# Fitting a minibinder to a UPF0175 family protein

How do you cover oily side chains when charged groups and backbone polar atoms lie right beside them? Burying hydrocarbon pays, but stripping water from a polar group costs energy unless it finds a new partner. That is the problem posed by our target, a UPF0175 family protein from Candidatus Entotheonella palauensis.

Target sequence: MIHLEIPDEIVQQLRFPPDRVEMELKRELALHLVRERICTLAQGARLADMERLEFERFLGSRHVPWPGTLDDIRHDLEALERP

Starting binder, 84 residues: SEAEDQRTIREIGLIIIFLSDLKASGFDEGAFDPSDPRSRATHAENRRFLRERLATLRRLQRDAGPEFADIIRRLIAYIERLLA

Computed backbone of the complex, before any changes:
């Protein structure tokens, strides 16, 4: 288990409802980690405390720019299709 | 349009990530243990996700530009093999 401490003066400046700060931070962290391909979708969903499909909708709703080009997608598809 | 293409790229990218995660979990390599209720539930949930992604791809097949046609066809074929 890793615990992350955030200085109180930073927490007080965050534009989240106070009773949802931790949840919102975990969701933003999960979004970033999956976007950068540091975590899997399953890991991101678990970190965000969301069902996998709910988390995928969350990623879509945030209009996260997919960094890939069409060529990147072709490359990823070839890797997927390998036995 | 460029905006429509970016939305299509995003949808396809998320589908590929889902399929890659599923492959890594061993779904197509027999990780399914029918004697375990949790394994049965996970397997059923993954099949439901596959059907949802297949429906998305069929919509994109009708609606997306021709530059996506080969990618969409291959993804549909991939999912259909998993569901067979």
């Amino acid at each position: 288990m890793i615990h992350l401490e955030i200085p109180d003066e930073i927490v007080q400046q965050l534009r989240f409802p106070p009773d949802r700060v931790e949840m919102e931070l975990k969701r933003e962290l999960a979004l970033h980690l999956v976007r950068e391909r540091i975590c899997t979708l399953a890991q991101g969903a678990r970190l965000a405390d969301m069902e996998r499909l709910e988390f995928e909708r969350f990623l879509g709703s945030r209009h996260v720019p997919w960094p890939g080009t069409l060529d990147d997608i072709r490359h990823d598809l070839e890797a997927l299709e390998r036995p | 349009s460029e905006a429509e293409d970016q939305r299509t790229i995003r949808e396809i990218g998320l589908i590929i990530i889902f399929l890659s995660d599923l492959k890594a979990s061993g779904f197509d390599e027999g990780a399914f243990d029918p004697s375990d209720p949790r394994s049965r539930a996970t397997h059923a949930e993954n099949r439901r996700f596959l059907r949802e992604r297949l429906a998305t791809l069929r919509r994109l097949q009708r609606d997306a530009g021709p530059e996506f046609a080969d990618i969409i066809r291959r993804l549909i074929a991939y999912i259909e093999r998993l569901l067979a």

All structures and outcomes here are computed, not measured, and real binding may differ. Each mutant is made from, and compared with, the template: the best design so far. Only improvements are carried forward.

## 1. I12W+K23Y

Q: Any predicted binding penalty from I12W+K23Y?

A: Yes, a large one. On the binder's first helix, I12 touches target I73, while K23 hydrogen-bonds to the target backbone at L80 and R82. The mutant cannot be placed reliably, and neither replacement can be blamed alone.

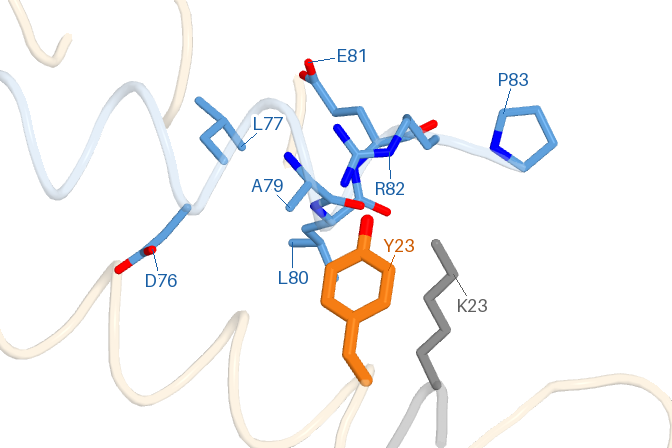
K23Y laid onto the template's pose, with the old side chain gray, the new one orange, and target residues, including L80 and R82, blue. Throughout, dashed lines are the polar contacts of just the one model drawn; the text follows the consensus of the predictions, so the two can differ.

## 2. L19N

Q: Should L19N bind less or more avidly than the template?

A: About equally, by prediction. Asparagine keeps this first-helix position's contact with target L80, though binder I12 loses target I73. The template stays.

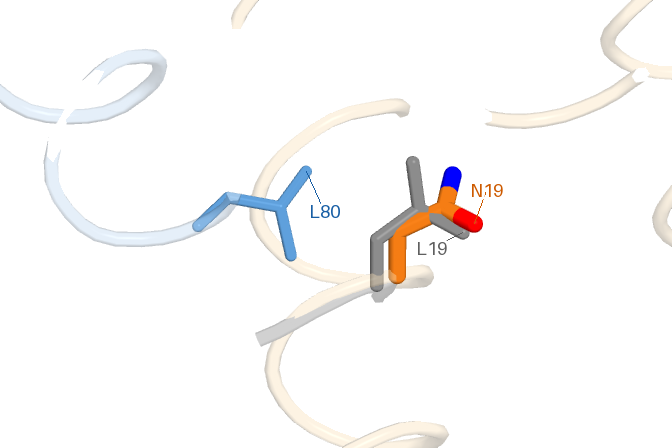
L19N beside target L80.

## 3. Y78A

Q: True or false: Y78A is expected to favor binding.

A: False; it should disfavor it. Y78, on the binder's third helix, rests against target L80. With alanine the binder's placement becomes uncertain, perhaps because a methyl group covers too little of that leucine.

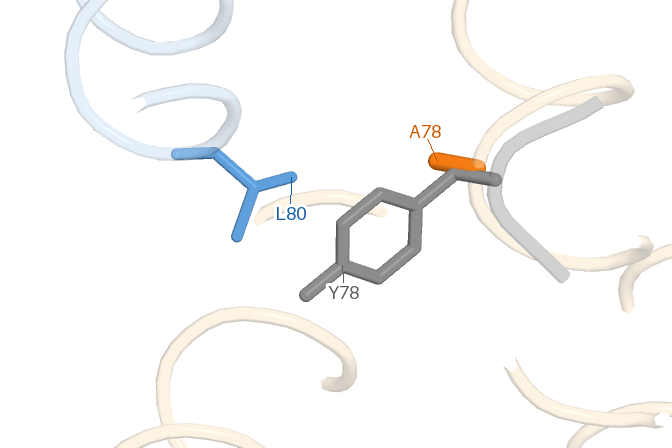
Y78A beside target L80.

## 4. I17E

Q: Does I17E carry a modelled binding penalty?

A: None; it's a bonus, and becomes the template. This first-helix position keeps target L41 but loses target W66. Elsewhere, binder D21 gains a salt bridge to target R52, and binder R10 and L14 reach target E56, so the benefit may be indirect.

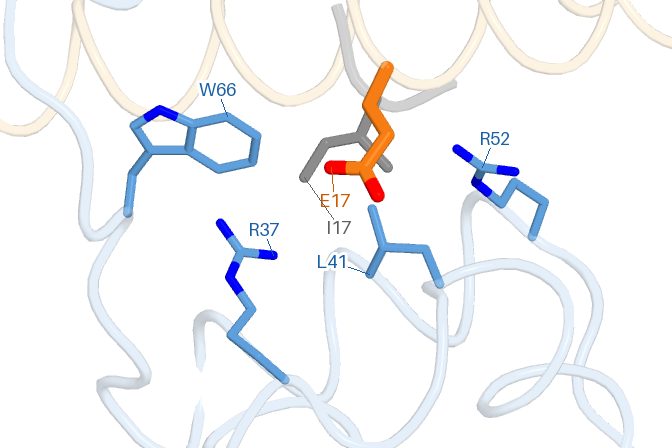
I17E among target R37, L41, R52 and W66.

## 5. L19K

Q: Can you tell me whether L19K is predicted to bind less or more avidly?

A: Far less avidly. Leucine lies against target L80; with lysine, no dependable arrangement emerges. Since asparagine is tolerated on the earlier template, charge or length seems a likelier problem than polarity.

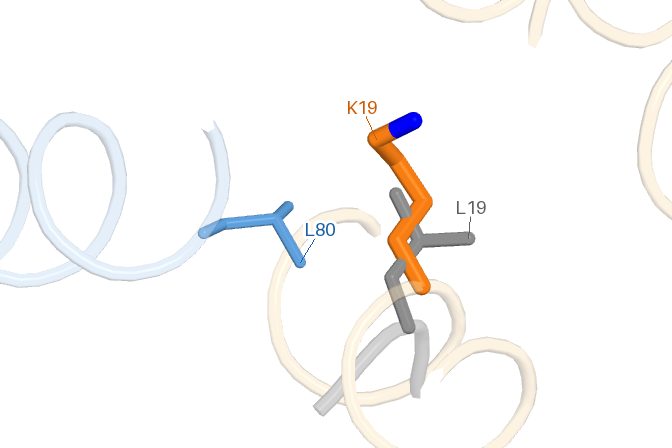
L19K beside target L80.

## 6. L14P+R53W

Q: True or false: L14P+R53W would favor computed binding.

A: False; it would disfavor it. Binder L14 touches target E56 and W66, and second-helix R53 pairs with that same glutamate. Neither replacement holds a steady contact, and the binder shifts. Proline may distort the first helix, but its effect isn't isolated.

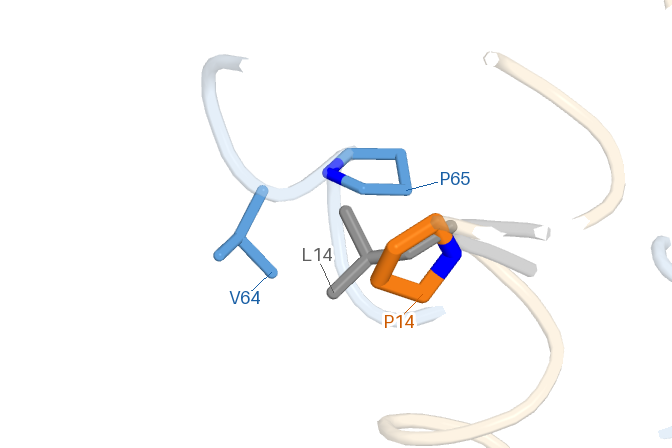
L14P near target V64 and P65, with the old binder laid onto the new pose.

## 7. L14V+R53K

Q: Any expected cost to binding from L14V+R53K?

A: None; it's a gain, and both enter the template. Valine keeps leucine's partners and adds target L41. Lysine preserves the salt bridge to target E56 without arginine's close approach to target R52, possibly easing repulsion. Binder E17 also gains a hydrogen bond to the backbone of target L41.

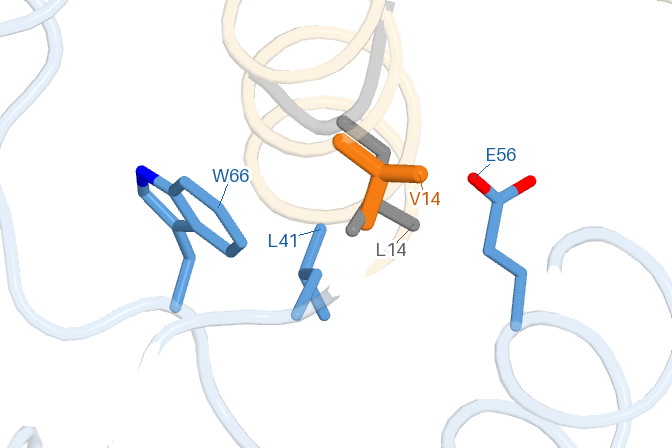
L14V among target L41, E56 and W66.

## 8. R10V+E17L

Q: Is R10V+E17L modelled to bind less or more avidly?

A: Less avidly. On the first helix, valine meets target G60 in place of W66, and leucine touches target L41 and W66. Neither side chain can hydrogen-bond, so bonds to the target backbone at V64 and L41 disappear, plausibly explaining the loss.

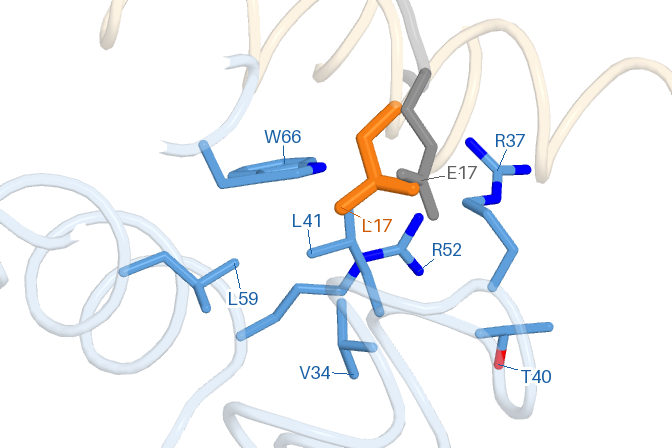
E17L among target residues including T40, L41 and W66.

## 9. I16P

Q: True or false: I16P should strengthen predicted binding.

A: False; it weakens it greatly. I16 touches target D76 and L77, proline keeps only D76, and contacts drop from all three binder helices. Lacking a backbone amide hydrogen, proline probably disturbs the first helix.

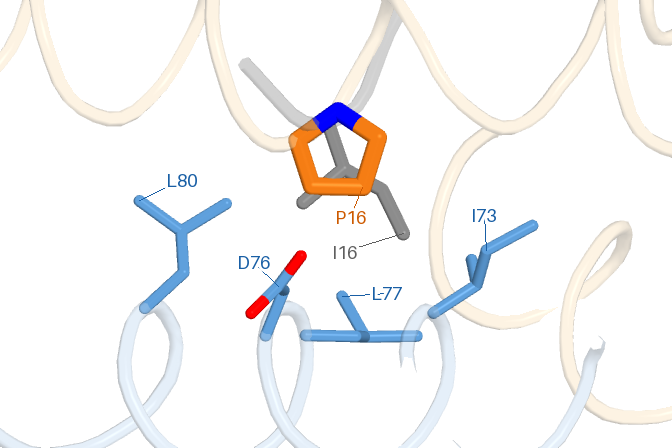
I16P near target I73, D76, L77 and L80.

## 10. I9K

Q: Any computed binding penalty from I9K?

A: None; it's a bonus, and the template adopts it. This first-helix position still touches target W66 and I73, and now hydrogen-bonds to the target backbone at W66 and G68. Lysine's hydrocarbon stem apparently substitutes for isoleucine while its amine finds carbonyl oxygens.

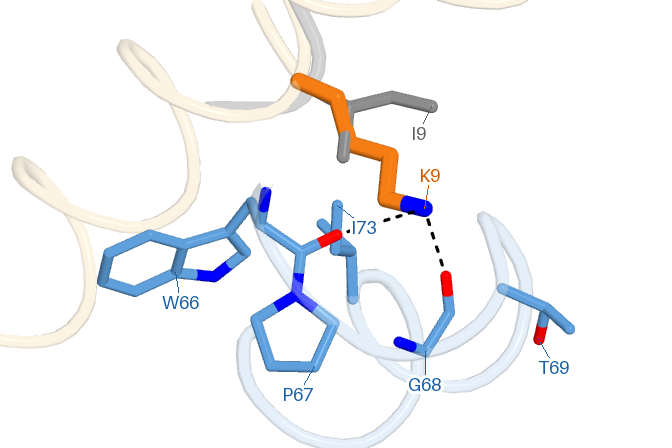
I9K beside target W66, G68 and I73.

## 11. K9V

Q: Would you expect K9V to bind less or more avidly?

A: Less avidly, says the prediction. Valine retains target W66 and I73 but forfeits both hydrogen bonds, supporting the idea that lysine's amine supplies its advantage.

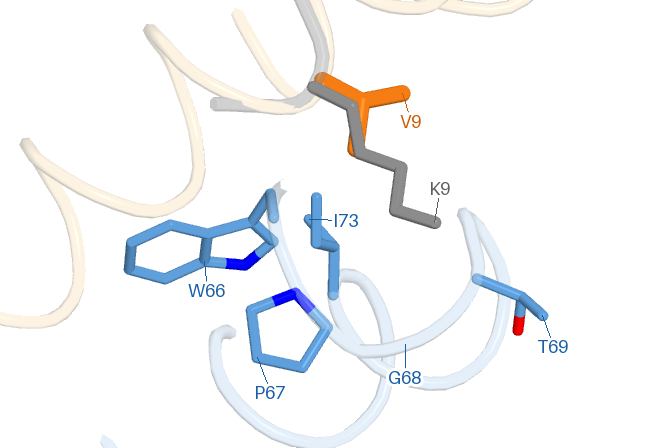
K9V beside target W66, G68 and I73.

## 12. E52D+E67R

Q: True or false: E52D+E67R would favor modelled binding.

A: False; it would strongly disfavor it. Second-helix position 52 loses target L53. Third-helix position 67 leaves target L70 and R74 for L80 as the binder docks differently. We cannot separate the shortening from the charge reversal.

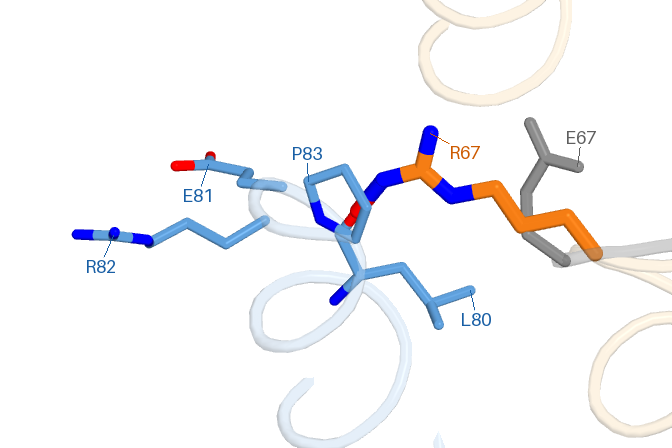
E67R near target L80 and E81, with the old binder laid onto the new pose.

## 13. D21I

Q: Is a binding penalty predicted for D21I?

A: Yes, a heavy one. This first-helix position trades its salt bridge with target R52 for oily contacts with target V34 and L41. The binder shifts and loses hydrogen bonds elsewhere, suggesting that the charge pair holds it in register.

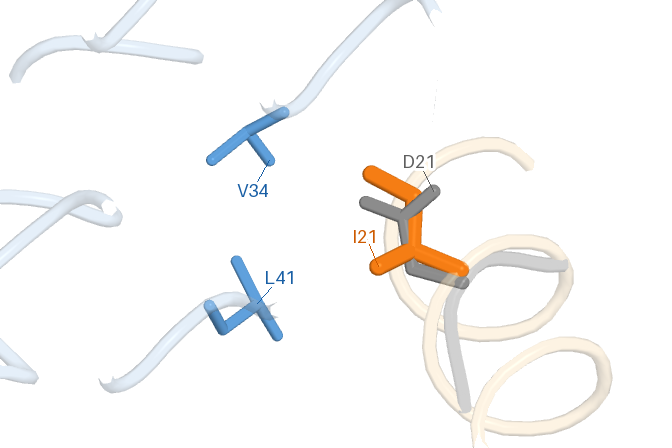
D21I near target V34 and L41, with the old binder laid onto the new pose.

## 14. F18S

Q: Less or more avidly: how should F18S bind?

A: Far less avidly, as modelled. On the first helix, F18 lies against target R52; serine instead hydrogen-bonds to target E56. Binder D21 loses its salt bridge, so the ring may help position the target's arginine.

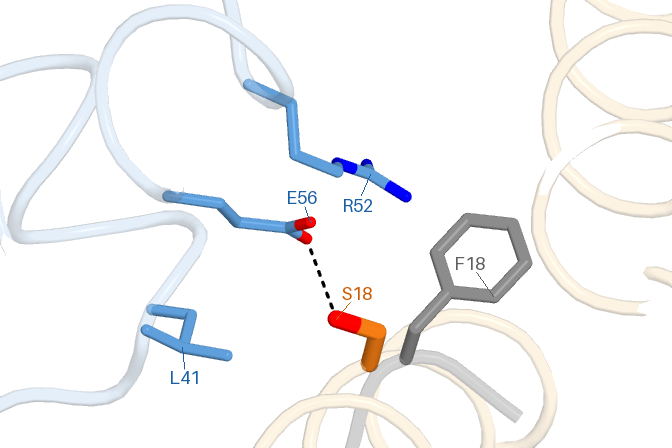
F18S among target L41, R52 and E56.

## 15. F49I

Q: True or false: F49I is predicted to favor binding.

A: True, and it joins the template. On the second helix, phenylalanine touches target E51, R52 and L53, while isoleucine keeps only L53. The contacts don't explain this gain.

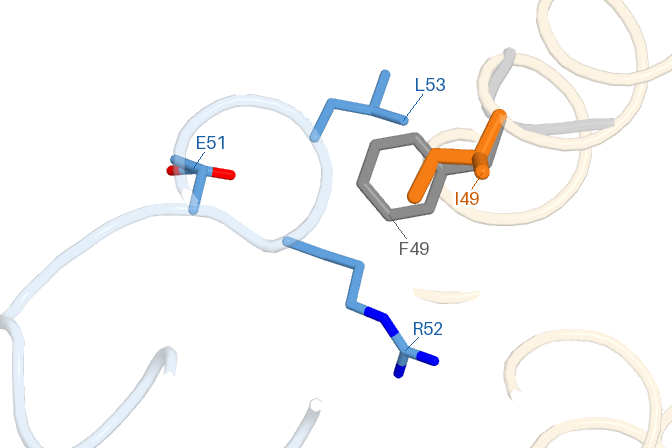
F49I beside target E51, R52 and L53.

## 16. F68Y+Y78R

Q: Any expected binding penalty from F68Y+Y78R?

A: Essentially none, and no bonus either, so the template stays. These third-helix positions keep target L70 and L80, respectively, although binder K9 loses target W66. Arginine's long stem may cover L80 where alanine cannot.

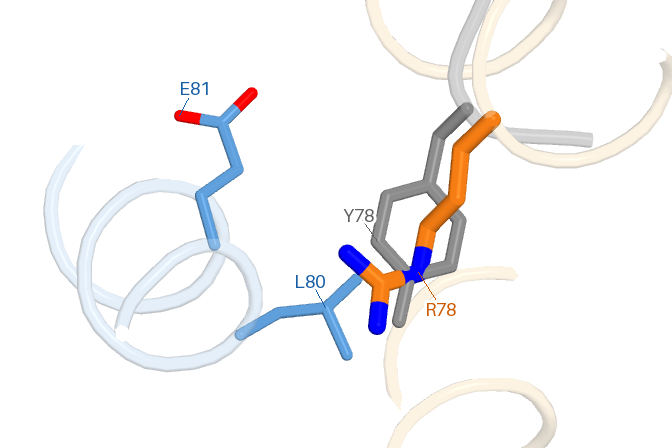
Y78R beside target L80 and E81.

## 17. I71P

Q: Does I71P bind less or more avidly in the prediction?

A: Less avidly. Third-helix I71 nestles among target L70, I73, R74 and L77, whereas proline only grazes the leucines. Lost packing and helix strain may both contribute.

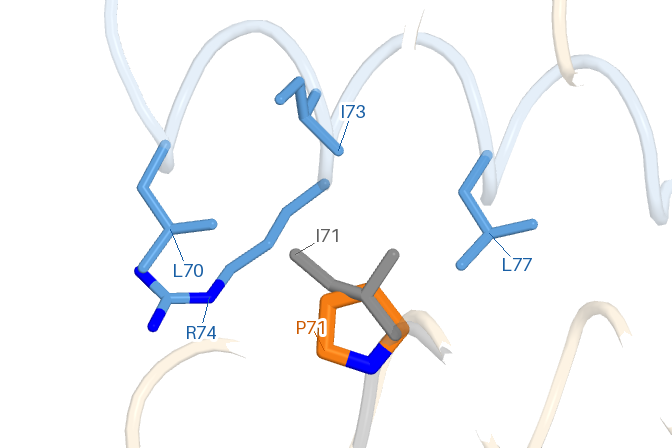
I71P among target L70, I73, R74 and L77.

## 18. R10F+E52V

Q: True or false: R10F+E52V would favor computed binding.

A: True, and both are kept. Phenylalanine gives up arginine's hydrogen bond but spreads across target L59, G60, V64 and W66. Valine, like the glutamate before it, touches target L53. Both put hydrocarbon against hydrocarbon, so either could be responsible.

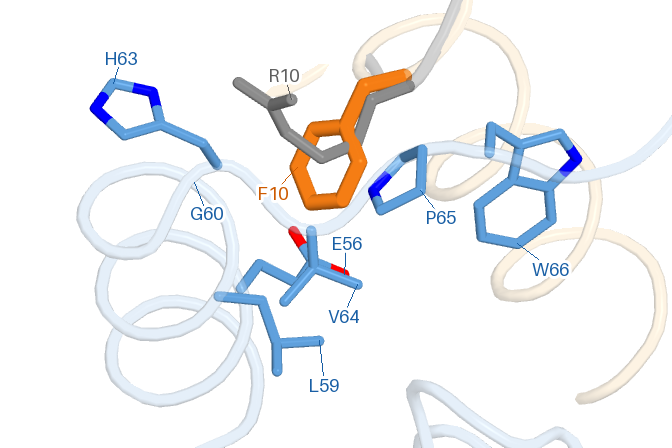
R10F among target residues including L59, G60, V64 and W66.

## What the target wants

The best design carries I9K+R10F+L14V+I17E+F49I+E52V+R53K. Its interface is modelled confidently, and it is predicted to bind far better than the start.

Final sequence: SEAEDQRTKFEIGVIIEFLSDLKASGFDEGAFDPSDPRSRATHAENRRILRVKLATLRRLQRDAGPEFADIIRRLIAYIERLLA

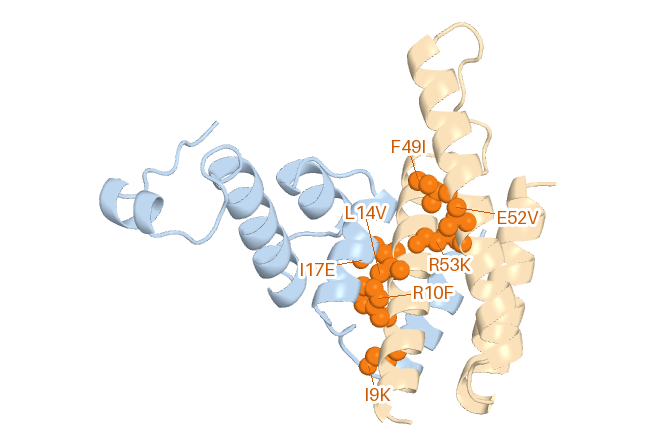
The final complex, target pale blue and binder pale orange, with side chains that differ from the start as orange spheres.

The predictions favor a first helix that mixes packing with well-partnered polar groups: lysine at 9 for the backbone of the target's W66 loop, glutamate at 17 beside target L41, and phenylalanine at 18 with aspartate at 21 for target R52. Hydrophobic F10 and V14 also fit this helix, though each arrives with another replacement.

On the second helix, they favor compact hydrophobic residues at 49 and perhaps 52 against target L53, with a positive charge retained at 53 for target E56. On the third, they favor isoleucine at 71 between target L70 and L77, and a side chain at 78 long enough to cover target L80.

They argue against proline in these helices, lysine at binder position 19, shrinking binder F18 or Y78 to a stub, and exchanging the partnered charge of binder K9 or D21 for hydrocarbon alone.